# Antibody swaps against a Marinifilum helix-turn-helix protein

A leucine on a helix, flanked by both oily and charged side chains, lies at the heart of this site. The target is a helix-turn-helix type 11 domain-containing protein from Marinifilum, and the binder is an antibody Fv.

Target sequence, possibly one domain of the protein: MNYEEFLKRMIYLKELIEKERTGTPEELANKLHISKSSVYRSINLLKNVGIPVDYSRAKGSYYLKKKKD

Starting Fv: VH: QVQLVQSGAEVKKPGASVKVSCKASGYDFTFSVIHWVRQAPGQGLEWVGWIFPLFGVTFYAQKFRGRVTMTRDTSISTAYMELSRLRSDDTAVYYCARYYLTVEESYMDYWGRGTLVTVSS VL: QAVLTQPPSVSGAPGQRVTISCTGSSSNIGAGNDVHWYQQLPGTAPKLLIYGNNKRPSGVPDRFSGSKSGTSASLAITGLQAEDEADYYCQSKDNLDGSQVFGGGTQLTVL

Computed backbone of the complex, before any changes:
Amino acid sequence: MNYEEFLKRMIYLKELIEKERTGTPEELANKLHISKSSVYRSINLLKNVGIPVDYSRAKGSYYLKKKKD
Amino acid sequence: QVQLVQSGAEVKKPGASVKVSCKASGYDFTFSVIHWVRQAPGQGLEWVGWIFPLFGVTFYAQKFRGRVTMTRDTSISTAYMELSRLRSDDTAVYYCARYYLTVEESYMDYWGRGTLVTVSS
Amino acid sequence: QAVLTQPPSVSGAPGQRVTISCTGSSSNIGAGNDVHWYQQLPGTAPKLLIYGNNKRPSGVPDRFSGSKSGTSASLAITGLQAEDEADYYCQSKDNLDGSQVFGGGTQLTVL
């Protein structure tokens, strides 16, 4: 069982999102060496545990939403 | 500044359970693996297992499967290790350690001070 | 369960060079897995000393160095000092079961 490789990928994905360096979903799939479908699943896993990820066409990247009053 | 602050020493009887806590600060607790490592008096380091707090996913050393449970509370950045059916050879200092894990590197970079668990009748 | 083999003890006089060996197998060090080293001063928690075979974290002096070859790794300490008196542990990952494996530890005595 190789949970460590899954964790490495999720940690790397989080870093890319924080730095706004994911690129488009297709570019991110290439960076992670996974399918575009697996990119969407990974993003959905983050959303499902409460991480506020969204995509910005203007930035060409996934990013973390911030709440402001 | 990364800190791992562990709960205080415990004295237990054989057959009991113990739950040790490890409160993290100074980094993103949810995305960092926490290892648990123990050291019996005068002995070396022995790996117990790890938890990834974001998902609560765990992986235990074979020796401890069935007796150890690792959990976390992300709201207070705290990891827990519970060991059941204690015996005298479980007497040890139990450490938590942060696992620095990237695509390229993996190592335990920050350690708690340890929690002494003494099992005696 | 795999274990990395270290000598139980080594000693040296101040200013000398000592080495500590760490021998694994084809499923851990021999599989290309990194070796890390921890220093444990008396009565304290382990502290990262060397990571990724030969890299030093900030604050670790350059008289500590590491190497890896085949199924073995080595920690070298040059210019030995009294404060180097401690226990030293190597650590790697074992591919057979995905576990973390430690060496048995080496007690360094400074004469």

Numbering is sequential along each chain. Binder residues are marked VH or VL. All structures are models, and every effect on binding comes from a computed interface score rather than an experiment.

At the start, that leucine, target L7, lies against VH W50, F52 and L101. VH F31, L54 and F55 cover a neighbouring hydrophobic patch. Salt bridges join VH D28 to target K14 and VL K93 to target E4. Each variant is built on the baseline, the best design so far, and compared with it.

## 1. VH D28→T/V57→F

VH D28→T/V57→F gives a far poorer predicted binder. In the baseline, VH D28 pairs with target K14 near the like-charged E18, while VH V57 has no stable contact. Threonine cannot form that salt bridge, but the variant's placement is too uncertain to show which swap is responsible.

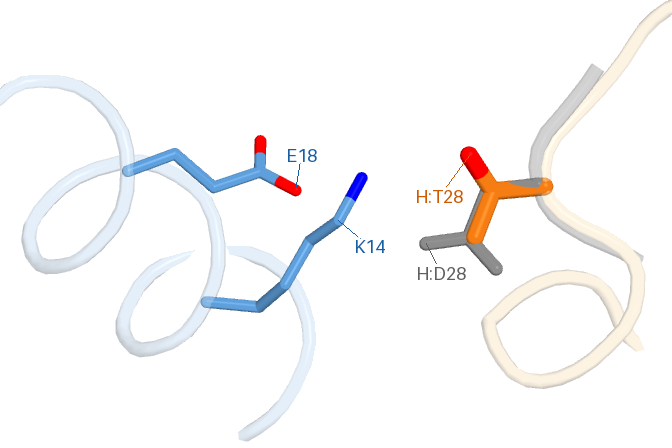
VH D28→T beside target K14 and E18, with the old side chain gray, the new one orange and target residues blue. The close-ups each come from a single predicted structure, whose polar contacts are dashed; the text counts only contacts that most of the models share.

## 2. VH V57→L/VL D97→S

With VH V57→L/VL D97→S, predicted affinity increases, and both swaps enter the baseline. VH L57 rests against target Y3, which valine does not reliably reach. VL position 97 makes no lasting contact either way. Leucine's extra length is a plausible cause, though it is not tested alone.

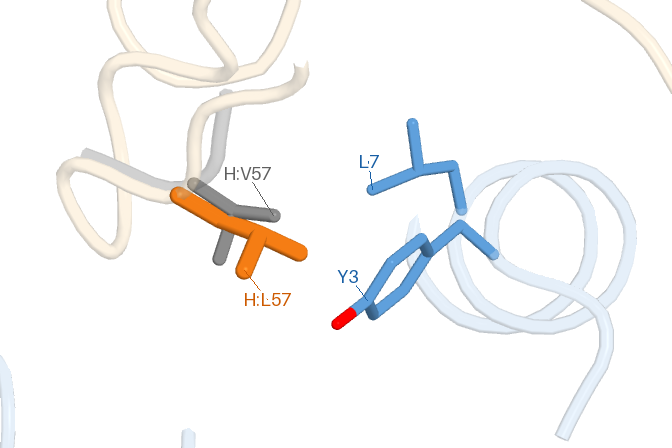
VH V57→L with target Y3 and L7.

## 3. VH D28→W/F59→I

The VH D28→W/F59→I variant is far inferior by the score. It gives up the charge that pairs with target K14 and the ring that lies against target Y3. The model cannot place it reliably, so either loss may matter.

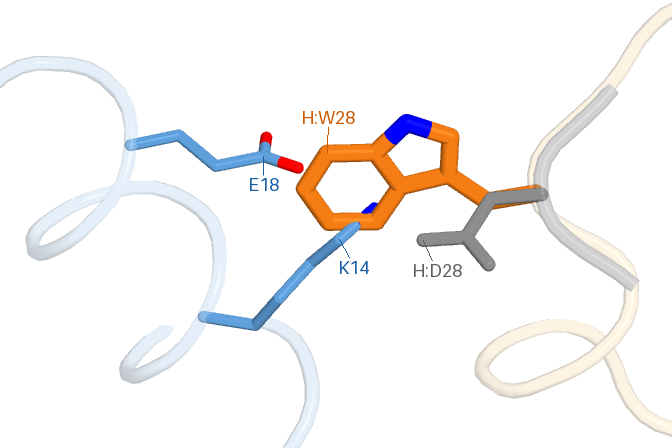
VH D28→W, overlaid on the earlier design's pose, near target K14 and E18.

## 4. VH V103→Y

VH V103→Y makes the Fv more likely to bind, by the model, and is kept. Valine touches only target Y12, whereas tyrosine also lies against K8. A broad ring probably suits this spot because it can cover both an aromatic neighbour and the hydrocarbon stem of a lysine.

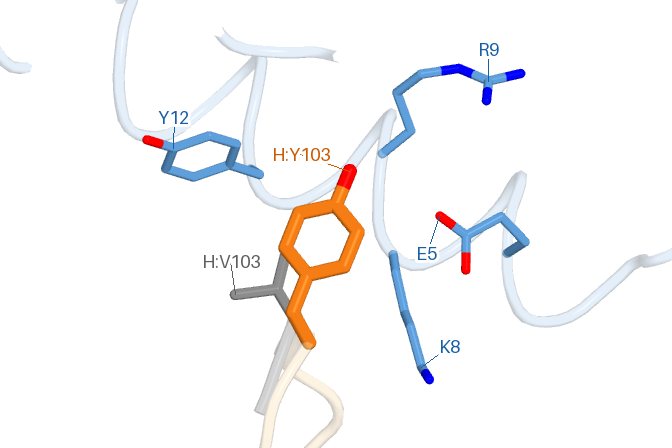
VH V103→Y among target E5, K8, R9 and Y12.

## 5. VH L54→F/F55→I

Predicted affinity decreases with VH L54→F/F55→I. VH F54 keeps leucine's contacts with target V49 and I51 and adds M10, L45 and L46. VH I55 retains target F6 but loses M10, L45 and V49. Elsewhere, VH V33 gains target L7 and VH F52 gains target M10. The added packing may not compensate for the ring lost at VH 55, although the swaps are not separated.

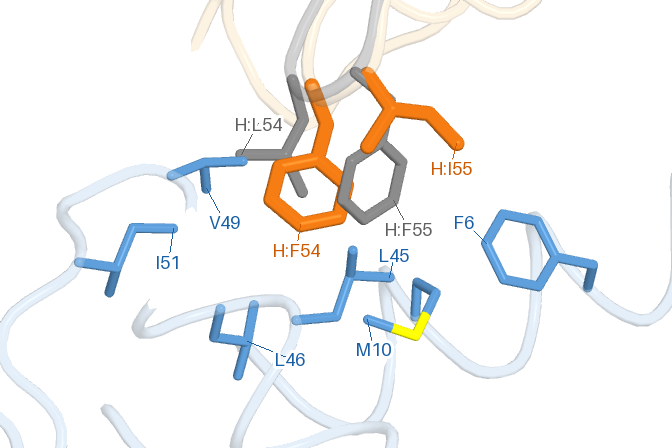
VH L54→F/F55→I against target F6, M10, L45, L46, V49 and I51.

## 6. VH L54→A/VL Q100→P

VH L54→A/VL Q100→P is superior by the score and becomes the baseline. Alanine only grazes target V49, where leucine covers V49 and I51, but VH F31 now reaches target M10 and I11. VL position 100 has no stable contact before or after. A smaller neighbour may let VH F31 settle in, or proline may shape its own loop favorably.

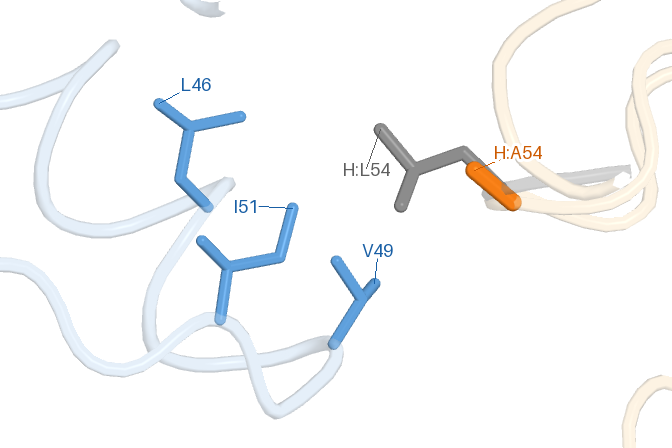
VH L54→A near target L46, V49 and I51.

## 7. VH D28→E/F52→L

By the model, VH D28→E/F52→L is much less likely to bind. Glutamate keeps the charge facing target K14 but lengthens the side chain, and leucine replaces the ring on target L7 and I11. No dependable complex emerges, leaving the cause unresolved.

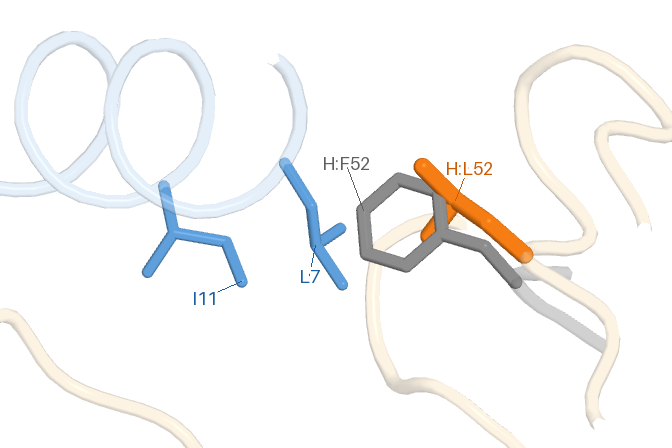
VH F52→L beside target L7 and I11.

## 8. VH D28→N/W50→V

VH D28→N/W50→V sharply decreases predicted affinity. Asparagine has no charge to offer target K14, and valine is much smaller than the tryptophan spanning target Y3 and L7. Both changes could hurt, but the modelled arrangement is too doubtful to read new contacts from.

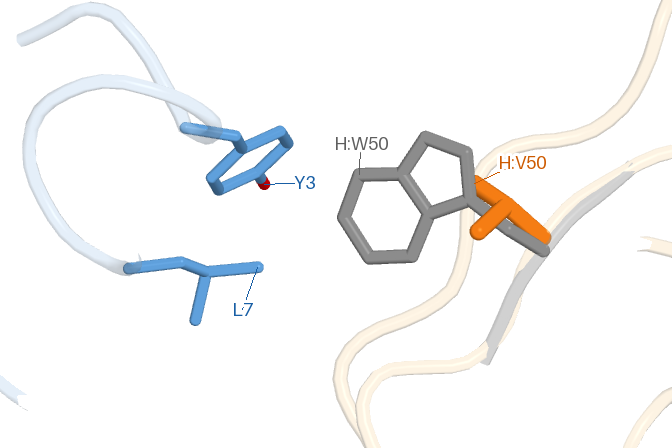
VH W50→V, superimposed on the earlier design's pose, with target Y3 and L7.

## 9. VH V33→A/Y103→N

A poorer predicted binder results from VH V33→A/Y103→N. Alanine loses valine's faint touch on target L7, and asparagine only skims target K8 and Y12, although VH F55 picks up target L7. This fits the value of tyrosine seen in variant 4, but the alanine may contribute too.

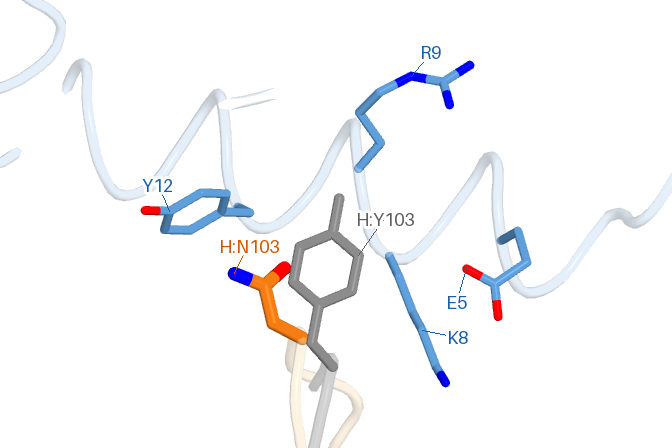
VH Y103→N among target E5, K8, R9 and Y12.

## 10. VH D28→S

On its own, VH D28→S is inferior by the score. The salt bridge to target K14 becomes a hydrogen bond. The charge pair thus appears to be worth more than any relief from repulsion by target E18.

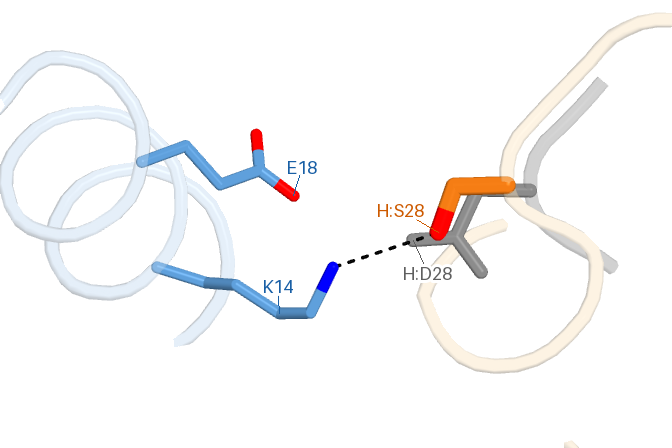
VH D28→S facing target K14 and E18.

## 11. VH L57→Q

After VH L57→Q, the Fv is a much poorer predicted binder. Both side chains lie against target Y3, so the contacts alone do not explain the drop. One possibility is that a polar amide pays to shed water here without gaining a hydrogen bond.

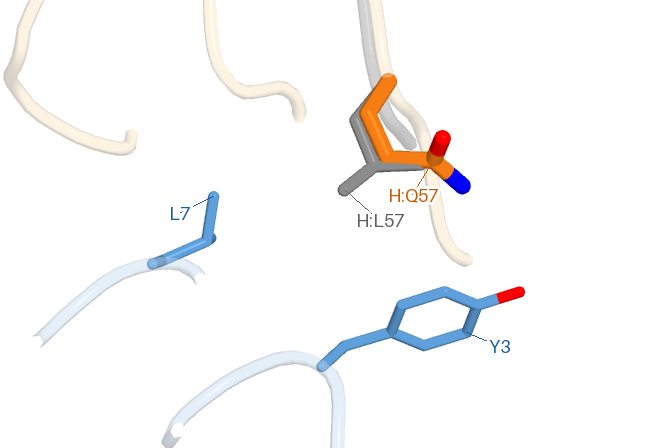
VH L57→Q next to target Y3 and L7.

## 12. VH W50→Y

VH W50→Y yields a better predicted binder and is carried forward. Tryptophan leans on target Y3 and L7. Tyrosine keeps the L7 contact and hydrogen bonds to target N2 and the backbone of Y3. Nearby, VH F55, L57 and F59 gain contacts with target L45, F6 and N2, respectively. The hydroxyl-bearing ring seems to suit this boundary between hydrophobic surface and polar groups at the start of the helix.

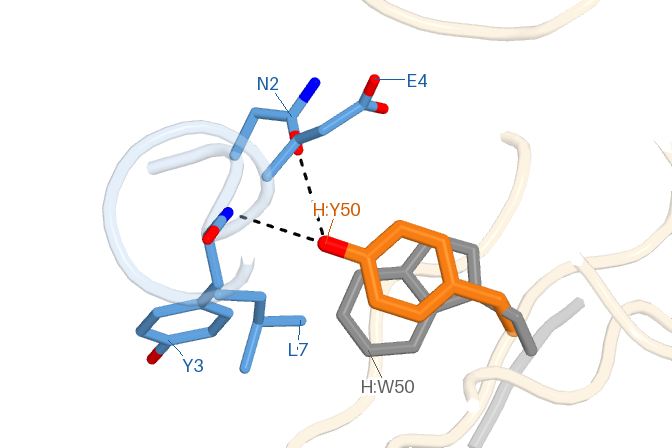
VH W50→Y with target N2, Y3, E4 and L7.

## 13. VH L101→N

Predicted affinity decreases steeply with VH L101→N. Leucine nestles among target E4, L7, K8 and I11, while asparagine retains only I11. VH Y99 also loses its hydrogen bond and packing with target E4, and VH Y50 its bond to the target Y3 backbone. Leucine probably acts as a hydrophobic anchor that positions its neighbours.

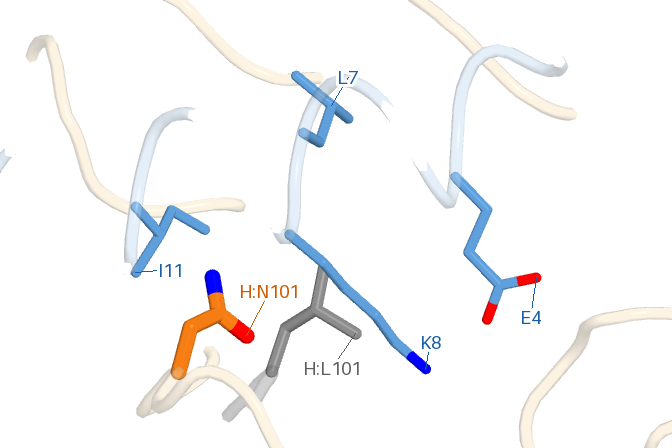
VH L101→N amid target E4, L7, K8 and I11.

## 14. VH F31→W/L57→M

VH F31→W/L57→M leaves the Fv less likely to bind, by the model. Tryptophan meets the same target residues as phenylalanine (M10, I11, K14, L46 and I51), and methionine keeps target Y3 and F6. VH F55, however, loses target L45. Either replacement might disturb a close fit, but the contacts offer little explanation.

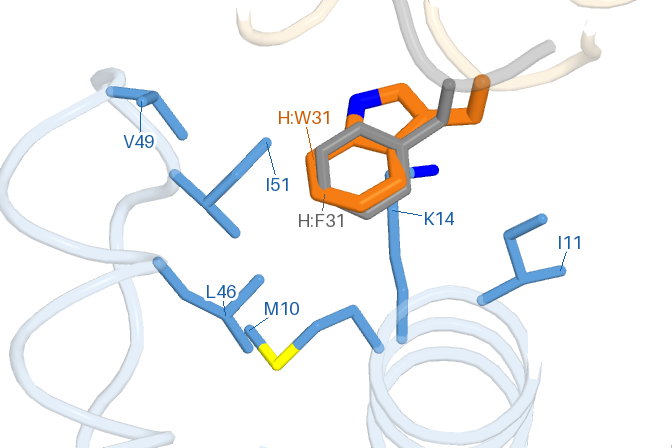
VH F31→W against target M10, I11, K14, L46, V49 and I51.

## 15. VH F52→W

By the score, VH F52→W is far inferior. Phenylalanine sits on target L7 and I11, and with tryptophan the model finds no convincing way to seat the Fv. Since both are aromatic, size or shape is the likely problem.

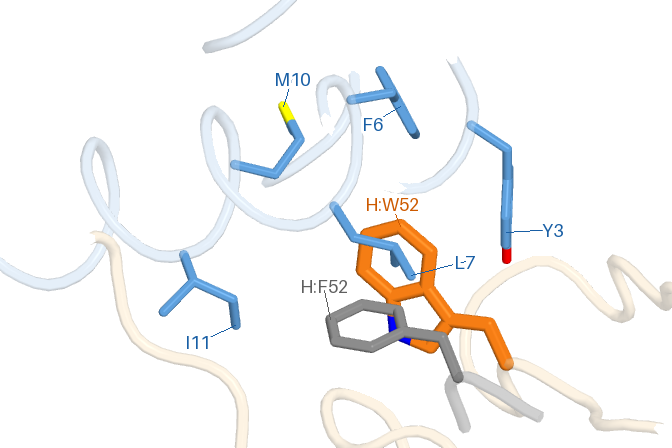
VH F52→W near target Y3, F6, L7, M10 and I11.

## 16. VH L57→V/VL G98→Y

The pair VH L57→V/VL G98→Y makes a poorer predicted binder. Valine holds target Y3 but loses F6. VL Y98 preserves glycine's backbone hydrogen bond to target N2 and adds packing against it. Shorter reach at VH 57 would agree with variant 2, though neither variant isolates that position.

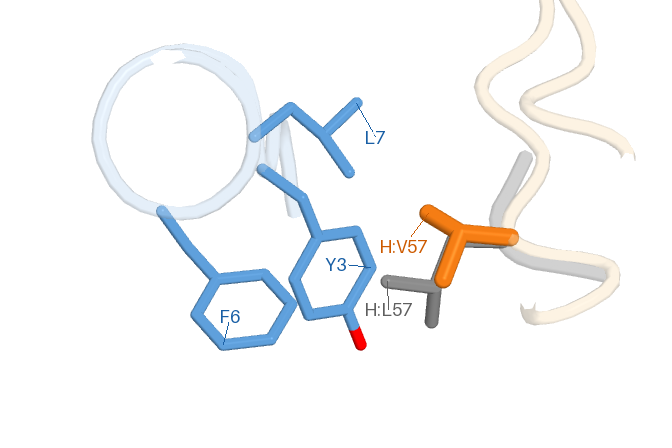
VH L57→V beside target Y3, F6 and L7.

## 17. VH L57→M/VL K93→G

With VH L57→M/VL K93→G, binding is much less likely, by the model. Methionine keeps target F6 but not Y3. Glycine forfeits the salt bridge to target E4 and merely brushes Y3. VH S106 gains a hydrogen bond to target E4, but VH Y50 loses its hydrogen bonds and VH F59 leaves target N2. Methionine also appears in the milder decline of variant 14, which hints that the missing lysine matters.

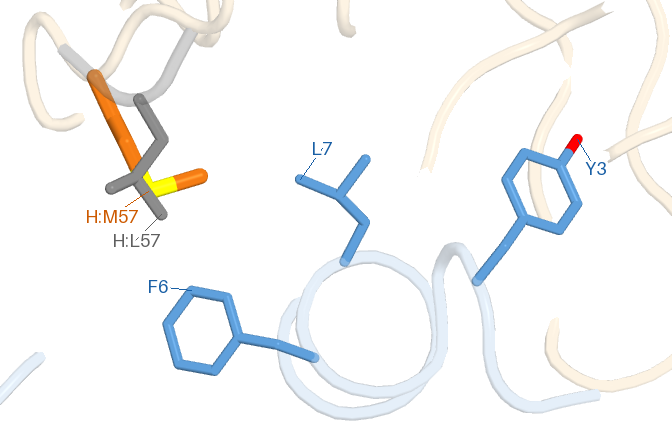
VH L57→M with target Y3, F6 and L7.

## 18. VH F31→N

VH F31→N greatly decreases predicted affinity. Phenylalanine lies among target M10, I11, K14, L46 and I51, whereas the variant has no trustworthy modelled position. A small polar side chain presumably cannot fill this largely hydrophobic patch.

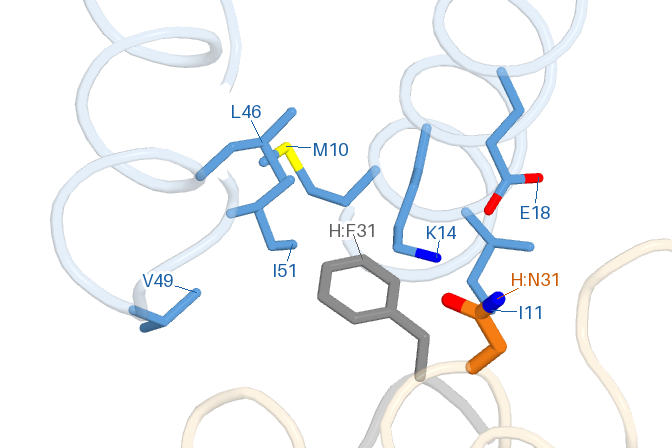
VH F31→N, laid over the earlier design's pose, with target M10, I11, K14, E18, L46, V49 and I51.

## The final design

Variant 12 is the best overall and a far better predicted binder than the start. It carries VH W50→Y/L54→A/V57→L/V103→Y and VL D97→S/Q100→P, and its interface is modelled with confidence.

Final Fv: VH: QVQLVQSGAEVKKPGASVKVSCKASGYDFTFSVIHWVRQAPGQGLEWVGYIFPAFGLTFYAQKFRGRVTMTRDTSISTAYMELSRLRSDDTAVYYCARYYLTYEESYMDYWGRGTLVTVSS VL: QAVLTQPPSVSGAPGQRVTISCTGSSSNIGAGNDVHWYQQLPGTAPKLLIYGNNKRPSGVPDRFSGSKSGTSASLAITGLQAEDEADYYCQSKDNLSGSPVFGGGTQLTVL

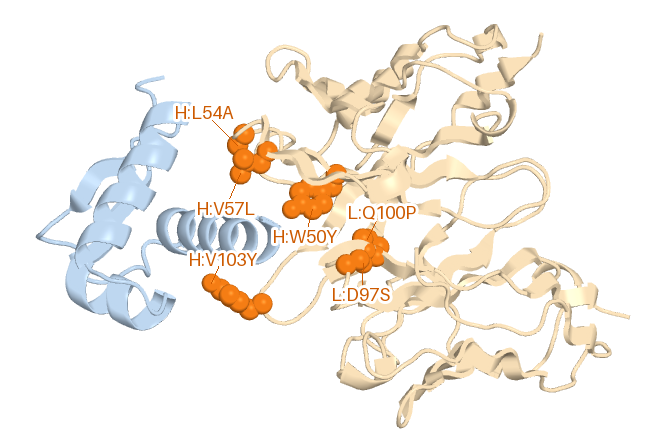
The whole final complex, with the target pale blue, the binder pale orange and side chains that differ from the start as orange spheres.

## What this target wants

The predictions favor a closely fitted hydrophobic centre: phenylalanine at VH 31 in the patch around target M10 and L46, with phenylalanine at VH 52 and leucine at VH 101 over target L7 and I11. VH F55 extends this cover to target F6, L45 and V49, although it is never tested alone.

Around that centre, they favor leucine at VH 57 against target Y3 and F6, tyrosine at VH 103 across target K8 and Y12, and tyrosine at VH 50 for hydrogen bonds near the target's N-terminus. Target K14 is best met by aspartate at VH 28. Target E4 is held by VH Y99 and VL K93, though the evidence for their value is less direct.

By the model, the swaps to avoid are polar amides at VH 31, 57 or 101, tryptophan at VH 52, and those that remove a salt bridge. Extra contact is not always a gain: the best design has only alanine at VH 54.